# Designing a nanobody against bacteriohemerythrin

Target, bacteriohemerythrin from Variovorax: MGSATSTSAAFAWTDDLRLGWAPMDAIHEEFVELVRSLLSALPEEISEKLQAIRTHTEQHFAEEERWMDESGFPARSCHAEEHAAVLASMAGVTRKVAAGHVEAARDLARALIDWFPSHAGYLDSALAQWLCKQHLGGQPVVLRRSIAAPSQLTPETLGIQAC

Starting nanobody, numbered sequentially along the chain: QVQLQESGGGLVQAGGSLRLSCAASGRTSIIFSFGWFRQAPGKEREFVAAVSGISGSTYYADSVKGRFTISRDNAKNTVFLQMNSLKPEDTAVYYCAGGRELIISRSDADYDYWGKGTQVTVSS

Folding the sequences together gives this model.
């Protein structure tokens, strides 16, 4: 079982998480803070904080999916499938908390800490590069790399595939 | 769609070893956990081991701790179950399972994708 203390002190918003698409970076910063807040929540705070992160995540994923649709992003379906899996997990945790198993909320926070850097560095980074090409005519803001993500202009050269 | 294919089953003497493989194909990016379950004749399917697709953390049934090891290859969607010190009680069909939820579960109801199973028979 992973300990919150082994990863929670390191899970904070840092320049390493910036992808260079400002609207996405803003949403990601909010997400990181909500995960930290849920991880440290008092038992009486859990239901409220769980709802807050759930609402934010629904809006967060909907915004990214709109960007994918409007820009013609080729890896939309596998990106959206990962989003749906995360939302399903949040719904399941909500039911467990409602049944009195409040510890499930911290398990969710730990799972999100494990999941987010990989998701952001792999899938969101590709989307950010795609959007920056279309809107800014150039490279995203210099990122502190956390995962090897390709920097290309086409789906094939980006390594974007149906998952 | 995700497809899971087990291999490596067979007949082995008590005290021996086998290594099972589970190859995942298709849309594997949505699989956040892998598990092994087993079902002996006339018994319900039971949890054996699981590994997080994200963190690599592993979980085992008490009956196999210290004897079985679940692992993943670095690059891909292959999960292994190394089974050492096999006992006749380990005789079963072993199933690979994949789950879409982030939290690891010991319950077969929480896994979405299943292989067809591979027979392991341990002779006394």
């Amino acid at each position: 079982m992973g300990s919150a203390t082994s990863t929670s002190a390191a899970f904070a918003w840092t320049d390493d998480l910036r992808l260079g698409w400002a609207p996405m970076d803003a949403i990601h910063e909010e997400f990181v803070e909500l995960v930290r807040s849920l991880l440290s929540a008092l038992p009486e705070e859990i239901s409220e904080k769980l709802q807050a992160i759930r609402t934010h995540t629904e809006q967060h994923f909907a915004e990214e999916e709109r960007w994918m649709d409007e820009s013609g992003f080729p890896a939309r379906s596998c990106h959206a499938e990962e989003h749906a899996a995360v939302l399903a997990s949040m719904a399941g945790v909500t039911r467990k908390v409602a049944a009195g198993h409040v510890e499930a909320a911290r398990d969710l926070a730990r799972a999100l800490i494990d999941w987010f850097p990989s998701h952001a560095g792999y899938l969101d980074s590709a989307l950010a590069q795609w959007l920056c090409k279309q809107h800014l005519g150039g490279q995203p803001v210099v990122l502190r790399r956390s995962i090897a993500a390709p920097s290309q202009l086409t789906p094939e050269t980006l390594g974007i595939q149906a998952c | 769609q995700v497809q899971l294919q087990e291999s490596g089953g067979g007949l082995v003497q008590a005290g021996g070893s086998l290594r099972l493989s589970c190859a995942a194909s298709g849309r594997t990016s949505i699989i956040f956990s892998f598990g092994w379950f087993r079902q002996a004749p006339g018994k319900e399917r039971e949890f054996v081991a699981a590994v997080s697709g994200i963190s690599g953390s592993t979980y085992y049934a008490d009956s196999v701790k210290g004897r079985f090891t679940i692992s993943r290859d670095n690059a891909k969607n292959t999960v292994f179950l190394q089974m050492n010190s096999l006992k006749p009680e380990d005789t079963a069909v072993y199933y690979c399972a994949g789950g879409r939820e982030l939290i690891i579960s010991r319950s077969d109801a929480d896994y979405d994708y299943w292989g067809k199973g591979t027979q392991v028979t341990v002779s006394s």

All structures and binding effects described here were computed, and confirming them would take experiments.

## 1. Position 32 in CDR1

With leucine in place of Phe32, predicted affinity fell sharply. The phenylalanine had rested against Glu82 and Ala85 on a target helix, whereas the variant could not be placed reliably at all. Leucine is also hydrophobic, so the ring's size and flat face probably mattered. The starting sequence remained the working design.

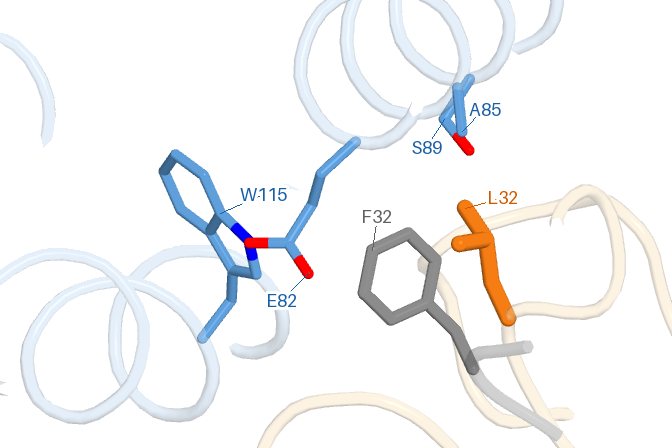
Leucine in place of Phe32 near target Glu82 and Ala85, with the old side chain gray, the new one orange and target residues blue. The close-ups each come from a single predicted structure, whose polar contacts are dashed; only those that persist from model to model count as bonds in the text.

## 2. Position 57 in CDR2

Asparagine in place of Ser57 left predicted affinity essentially unchanged. The serine had no consistent partner, and the longer amide only grazed target Asp114, apparently too lightly to matter. Serine stayed.

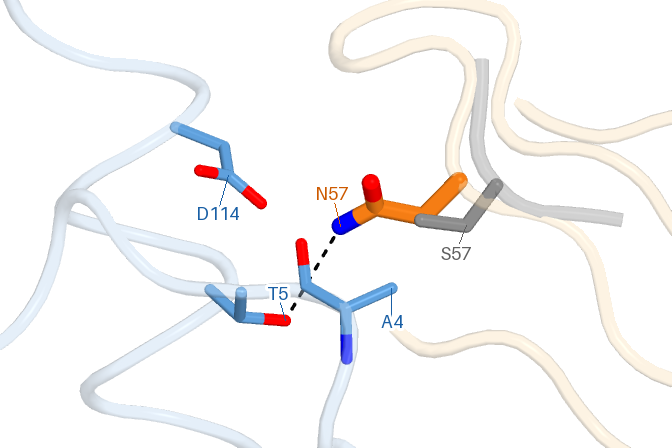
Asparagine in place of Ser57, with target Ala4, Thr5 and Asp114.

## 3. Positions 28, 29 and 53

Methionine in place of Thr28 and valine in place of Ser29 in CDR1, together with leucine in place of Gly53 in CDR2, were expected to enhance affinity. None of the original residues had engaged the target steadily. Now Met28 and Val29 brushed target Glu81, and Leu53 lay against target Leu158.

The pose shifted too. The binder's Ile30 gained target Glu82, Phe32 exchanged Glu82 for Val86, and Leu102 reached Leu112. Added nonpolar contact may explain the gain, though no single edit could be credited. All three entered the working design.

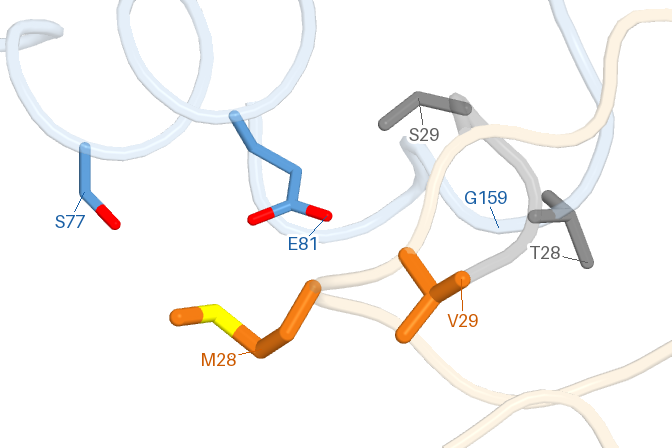
Methionine in place of Thr28 and valine in place of Ser29 near target Ser77, Glu81 and Gly159, with the old binder laid onto the new pose.

## 4. Position 101 in CDR3

Predicted affinity rose with asparagine in place of Glu101. The glutamate had simply leaned on target Ser89, while the shorter, neutral amide hydrogen-bonded to it. The binder's Arg100 also settled against target Ala85, although Leu53 lost its close fit with Leu158 and Leu102 let go of Leu112. The new bond, and perhaps the removal of a negative charge near an acidic helix, seemed to outweigh those losses. Asn101 was kept.

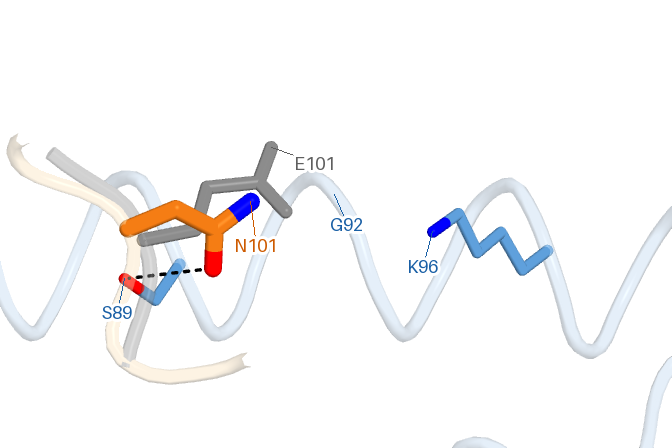
Asparagine in place of Glu101, with target Ser89, Gly92 and Lys96.

## 5. Positions 29, 53 and 102

Glutamine in place of Val29, asparagine in place of Leu53 and isoleucine in place of Leu102 were together expected to hurt binding. The nanobody adopted a different pose. Gln29 kept a faint touch with target Glu81 but not Gln161, and Asn53 lacked the leucine's glancing contacts with Leu158 and Gly159.

In CDR3, Leu102 had nestled against target Val86, Ser89 and Trp115. Ile102 retained Val86 and the backbone hydrogen bond to Ser89, but turned toward Ala111 and Leu112 and lost Trp115. Branching closer to the backbone may fit this site less well, although the other edits could share the blame. None was retained.

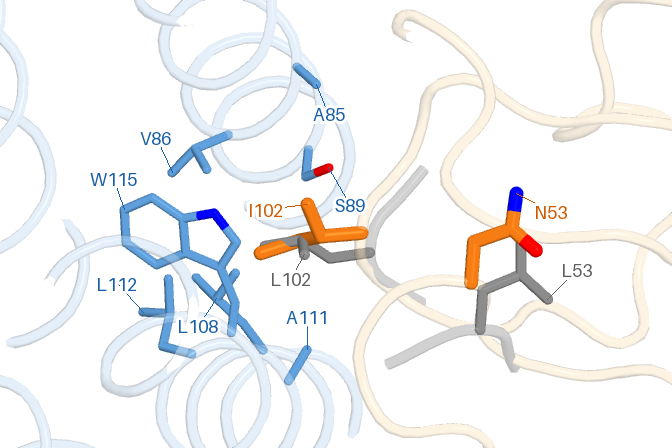
Isoleucine in place of Leu102 and asparagine in place of Leu53, with target residues including Val86, Ser89, Leu112 and Trp115.

## 6. Position 99 in CDR3

Leucine in place of Gly99 gave a higher predicted affinity. Neither residue made steady contact with the target, but the neighbors changed: Arg100 formed a salt bridge with target Glu81, and Asn101 fitted more closely against Ser89. Meanwhile, the binder's Phe32 lost contact with Val86 and Trp115. Replacing a flexible glycine may have steadied CDR3 in a shape that presented those neighbors better. Leu99 joined the working design.

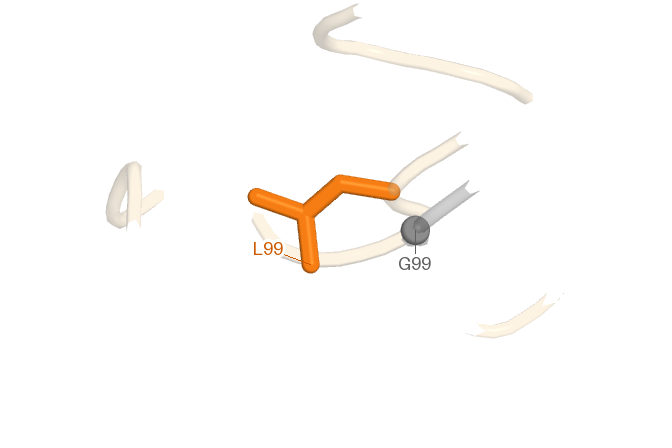
Leucine in place of Gly99, with no target residue close enough to be drawn.

## 7. Position 54 in CDR2

Valine in place of Ile54 was expected neither to help nor to hurt. Despite a shift in pose, it met target Asp114 and Trp115 just as isoleucine had, suggesting that the extra carbon was dispensable. The working design kept isoleucine.

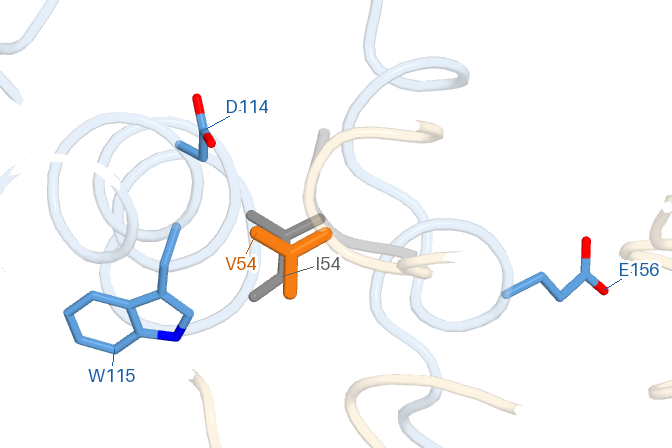
Valine in place of Ile54, with target Asp114, Trp115 and Glu156.

## 8. Position 103 in CDR3

Predicted affinity held about level with leucine in place of Ile103. The pose moved, but both isomers sat against target Val93, Asp107 and Leu108. This largely nonpolar patch seemed indifferent to where the side chain branched. Ile103 remained.

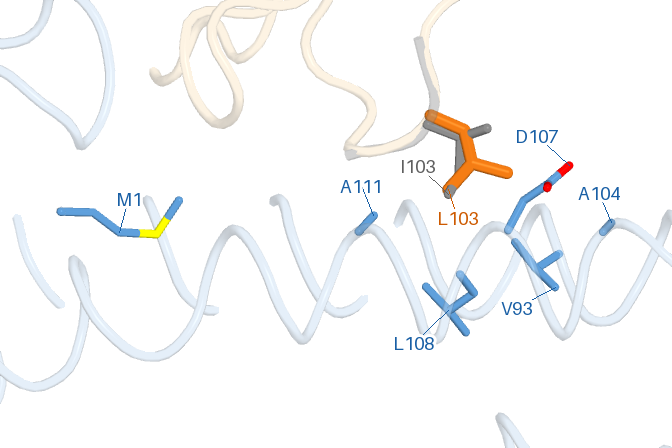
Leucine in place of Ile103, with target residues including Val93, Asp107 and Leu108.

## 9. Position 102 in CDR3

Glutamate in place of Leu102 was expected to reduce affinity greatly. Leucine had covered target Val86, Ser89 and Trp115 while its backbone bonded to Ser89, and with glutamate no dependable binding arrangement emerged. Burying a carboxylate between valine and tryptophan would cost it its water with little in return, a likely reason for the drop. The edit was discarded.

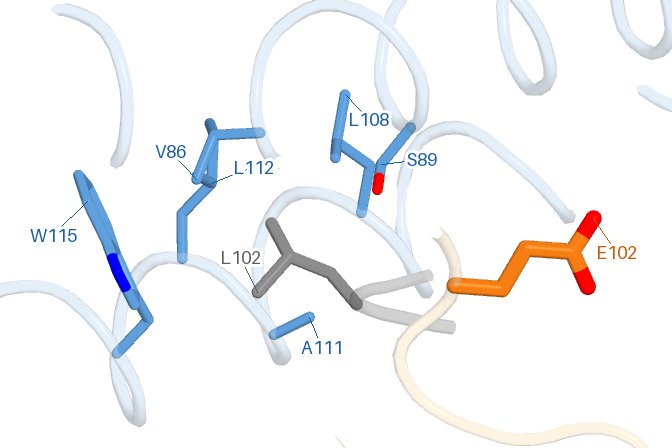
Glutamate in place of Leu102, laid onto the earlier design's pose near target Val86, Ser89 and Trp115.

## 10. Positions 34, 103 and 104

Valine in place of Phe34, leucine in place of Ile103 and valine in place of Ile104 made little net difference to predicted affinity. In CDR1, Val34 just reached target Leu158, where the phenylalanine had no regular partner. In CDR3, Leu103 preserved the contacts with target Val93, Asp107 and Leu108, and position 104 stayed uninvolved.

The pose shifted and the binder's Arg100 lost its salt bridge to Glu81, so that pairing was either nonessential or compensated for. The working design stood.

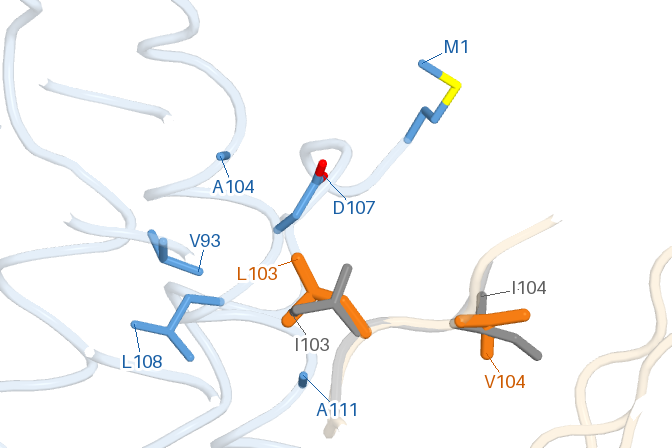
Leucine in place of Ile103 and valine in place of Ile104, with target residues including Val93, Asp107 and Leu108.

## 11. Positions 53, 102 and 103

With aspartate in place of Leu53, asparagine in place of Leu102 and tyrosine in place of Ile103, predicted affinity was far lower. Leu53 had only skimmed target Gly159, but the two CDR3 residues had spanned the surface formed by Val86, Val93, Leu108 and Trp115. The variant had no trustworthy pose. Adding polarity and bulk against that hydrophobic surface was a plausible cause, though this trial could not separate the edits. All were dropped.

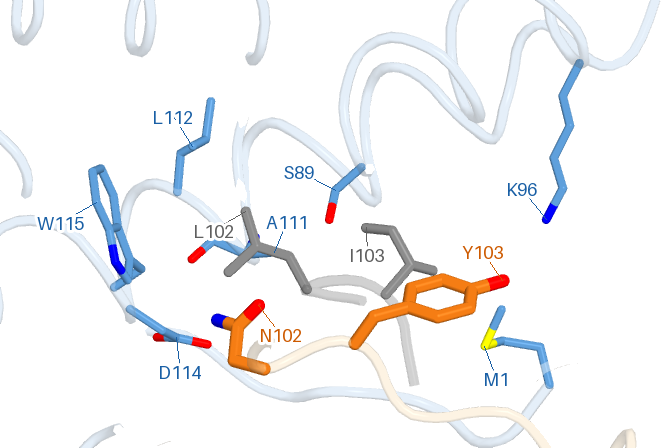
Asparagine in place of Leu102 and tyrosine in place of Ile103, laid onto the earlier design's pose near target Ser89, Lys96, Leu112 and Trp115.

## 12. Position 34 in CDR1

Tryptophan in place of Phe34 had no appreciable effect on predicted affinity. Neither ring held any steady contact with the target, so the larger one presumably had nothing more to offer. Phenylalanine stayed.

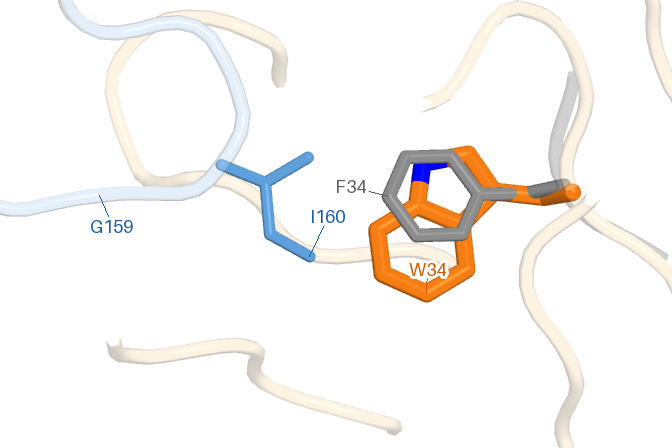
Tryptophan in place of Phe34, with target Gly159 and Ile160.

## 13. Position 30 in CDR1

Arginine in place of Ile30 lowered predicted affinity. Isoleucine had lain across target Glu81, Glu82 and Ala85. Arginine contacted Glu82 and formed a salt bridge with it, but gave up the other two, and the binder's Ser55 came away from Asp114. Nearby glutamates make a positive charge look attractive, yet an exposed ion pair competes with water, and here it apparently did not repay the lost fit. Ile30 was retained.

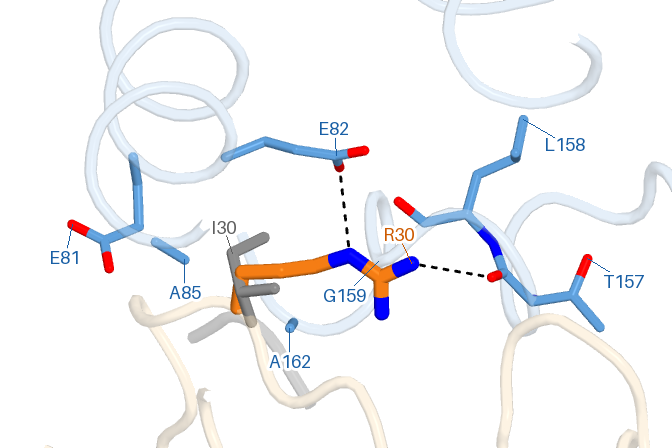
Arginine in place of Ile30, with target residues including Glu81, Glu82 and Ala85.

## 14. Position 102 in CDR3

Threonine in place of Leu102 was expected to hurt binding badly. The leucine's fit against target Val86, Ser89 and Trp115 gave way to a complex too uncertain to interpret. Threonine is uncharged, so charge alone was unlikely to explain this position's sensitivity. The site seemed to need leucine's nonpolar reach, and threonine is shorter, polar and branched near the backbone, as the isoleucine of trial 5 was branched. Leucine stayed.

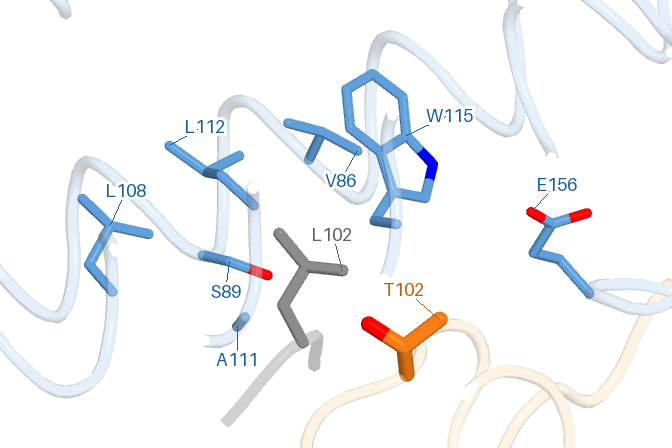
Threonine in place of Leu102, laid onto the earlier design's pose near target Val86, Ser89 and Trp115.

## 15. Position 103 in CDR3

Predicted affinity fell steeply with tyrosine in place of Ile103. Isoleucine had fitted against target Val93, Asp107 and Leu108, but the tyrosine variant found no convincing placement. Since leucine had been tolerated, the bulky ring or its hydroxyl was the likely problem. This edit alone could have accounted for the loss in trial 11, and it was not kept.

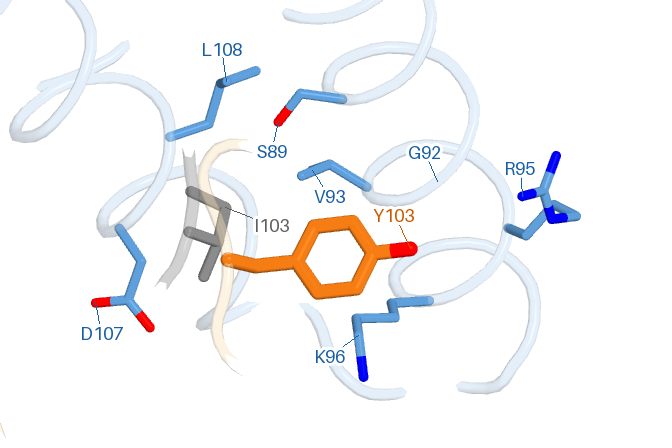
Tyrosine in place of Ile103, with target residues including Val93, Lys96, Asp107 and Leu108.

## What the target wants from a binder

The best design came from trial 6 and carried Met28, Val29, Leu53, Leu99 and Asn101. Its predicted affinity was far higher than that of the starting nanobody, although its modelled interface was only moderately certain.

Final sequence: QVQLQESGGGLVQAGGSLRLSCAASGRMVIIFSFGWFRQAPGKEREFVAAVSLISGSTYYADSVKGRFTISRDNAKNTVFLQMNSLKPEDTAVYYCAGLRNLIISRSDADYDYWGKGTQVTVSS

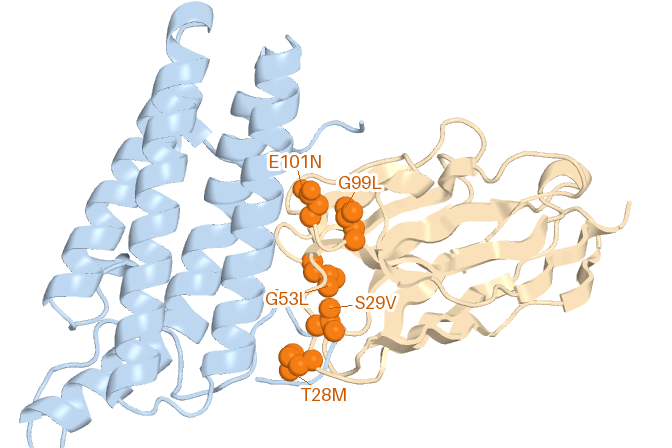
The whole final complex, with the target pale blue, the binder pale orange and side chains that differ from the start as orange spheres.

The predictions favored an aliphatic pair in CDR3 against the target's helices: leucine at binder position 102 for Val86 and Trp115, with its backbone bonded to Ser89, and isoleucine or leucine at 103 for Val93, Asp107 and Leu108. Beside them, they favored asparagine at 101 to hydrogen-bond with Ser89, and leucine over glycine at 99, which left Arg100 paired with target Glu81.

In CDR1, they favored isoleucine at 30 and an aromatic ring at 32 over the target's Glu81 to Ala85 stretch. In CDR2, either isoleucine or valine at 54 suited target Asp114 and Trp115. The nonpolar residues at 28, 29 and 53 were supported only as a group, while positions 34 and 57 tolerated the changes tried.

The predictions argued against polar or charged side chains at 102, tyrosine at 103, shrinking Phe32 to leucine, and trading the snug fit of Ile30 for a salt bridge.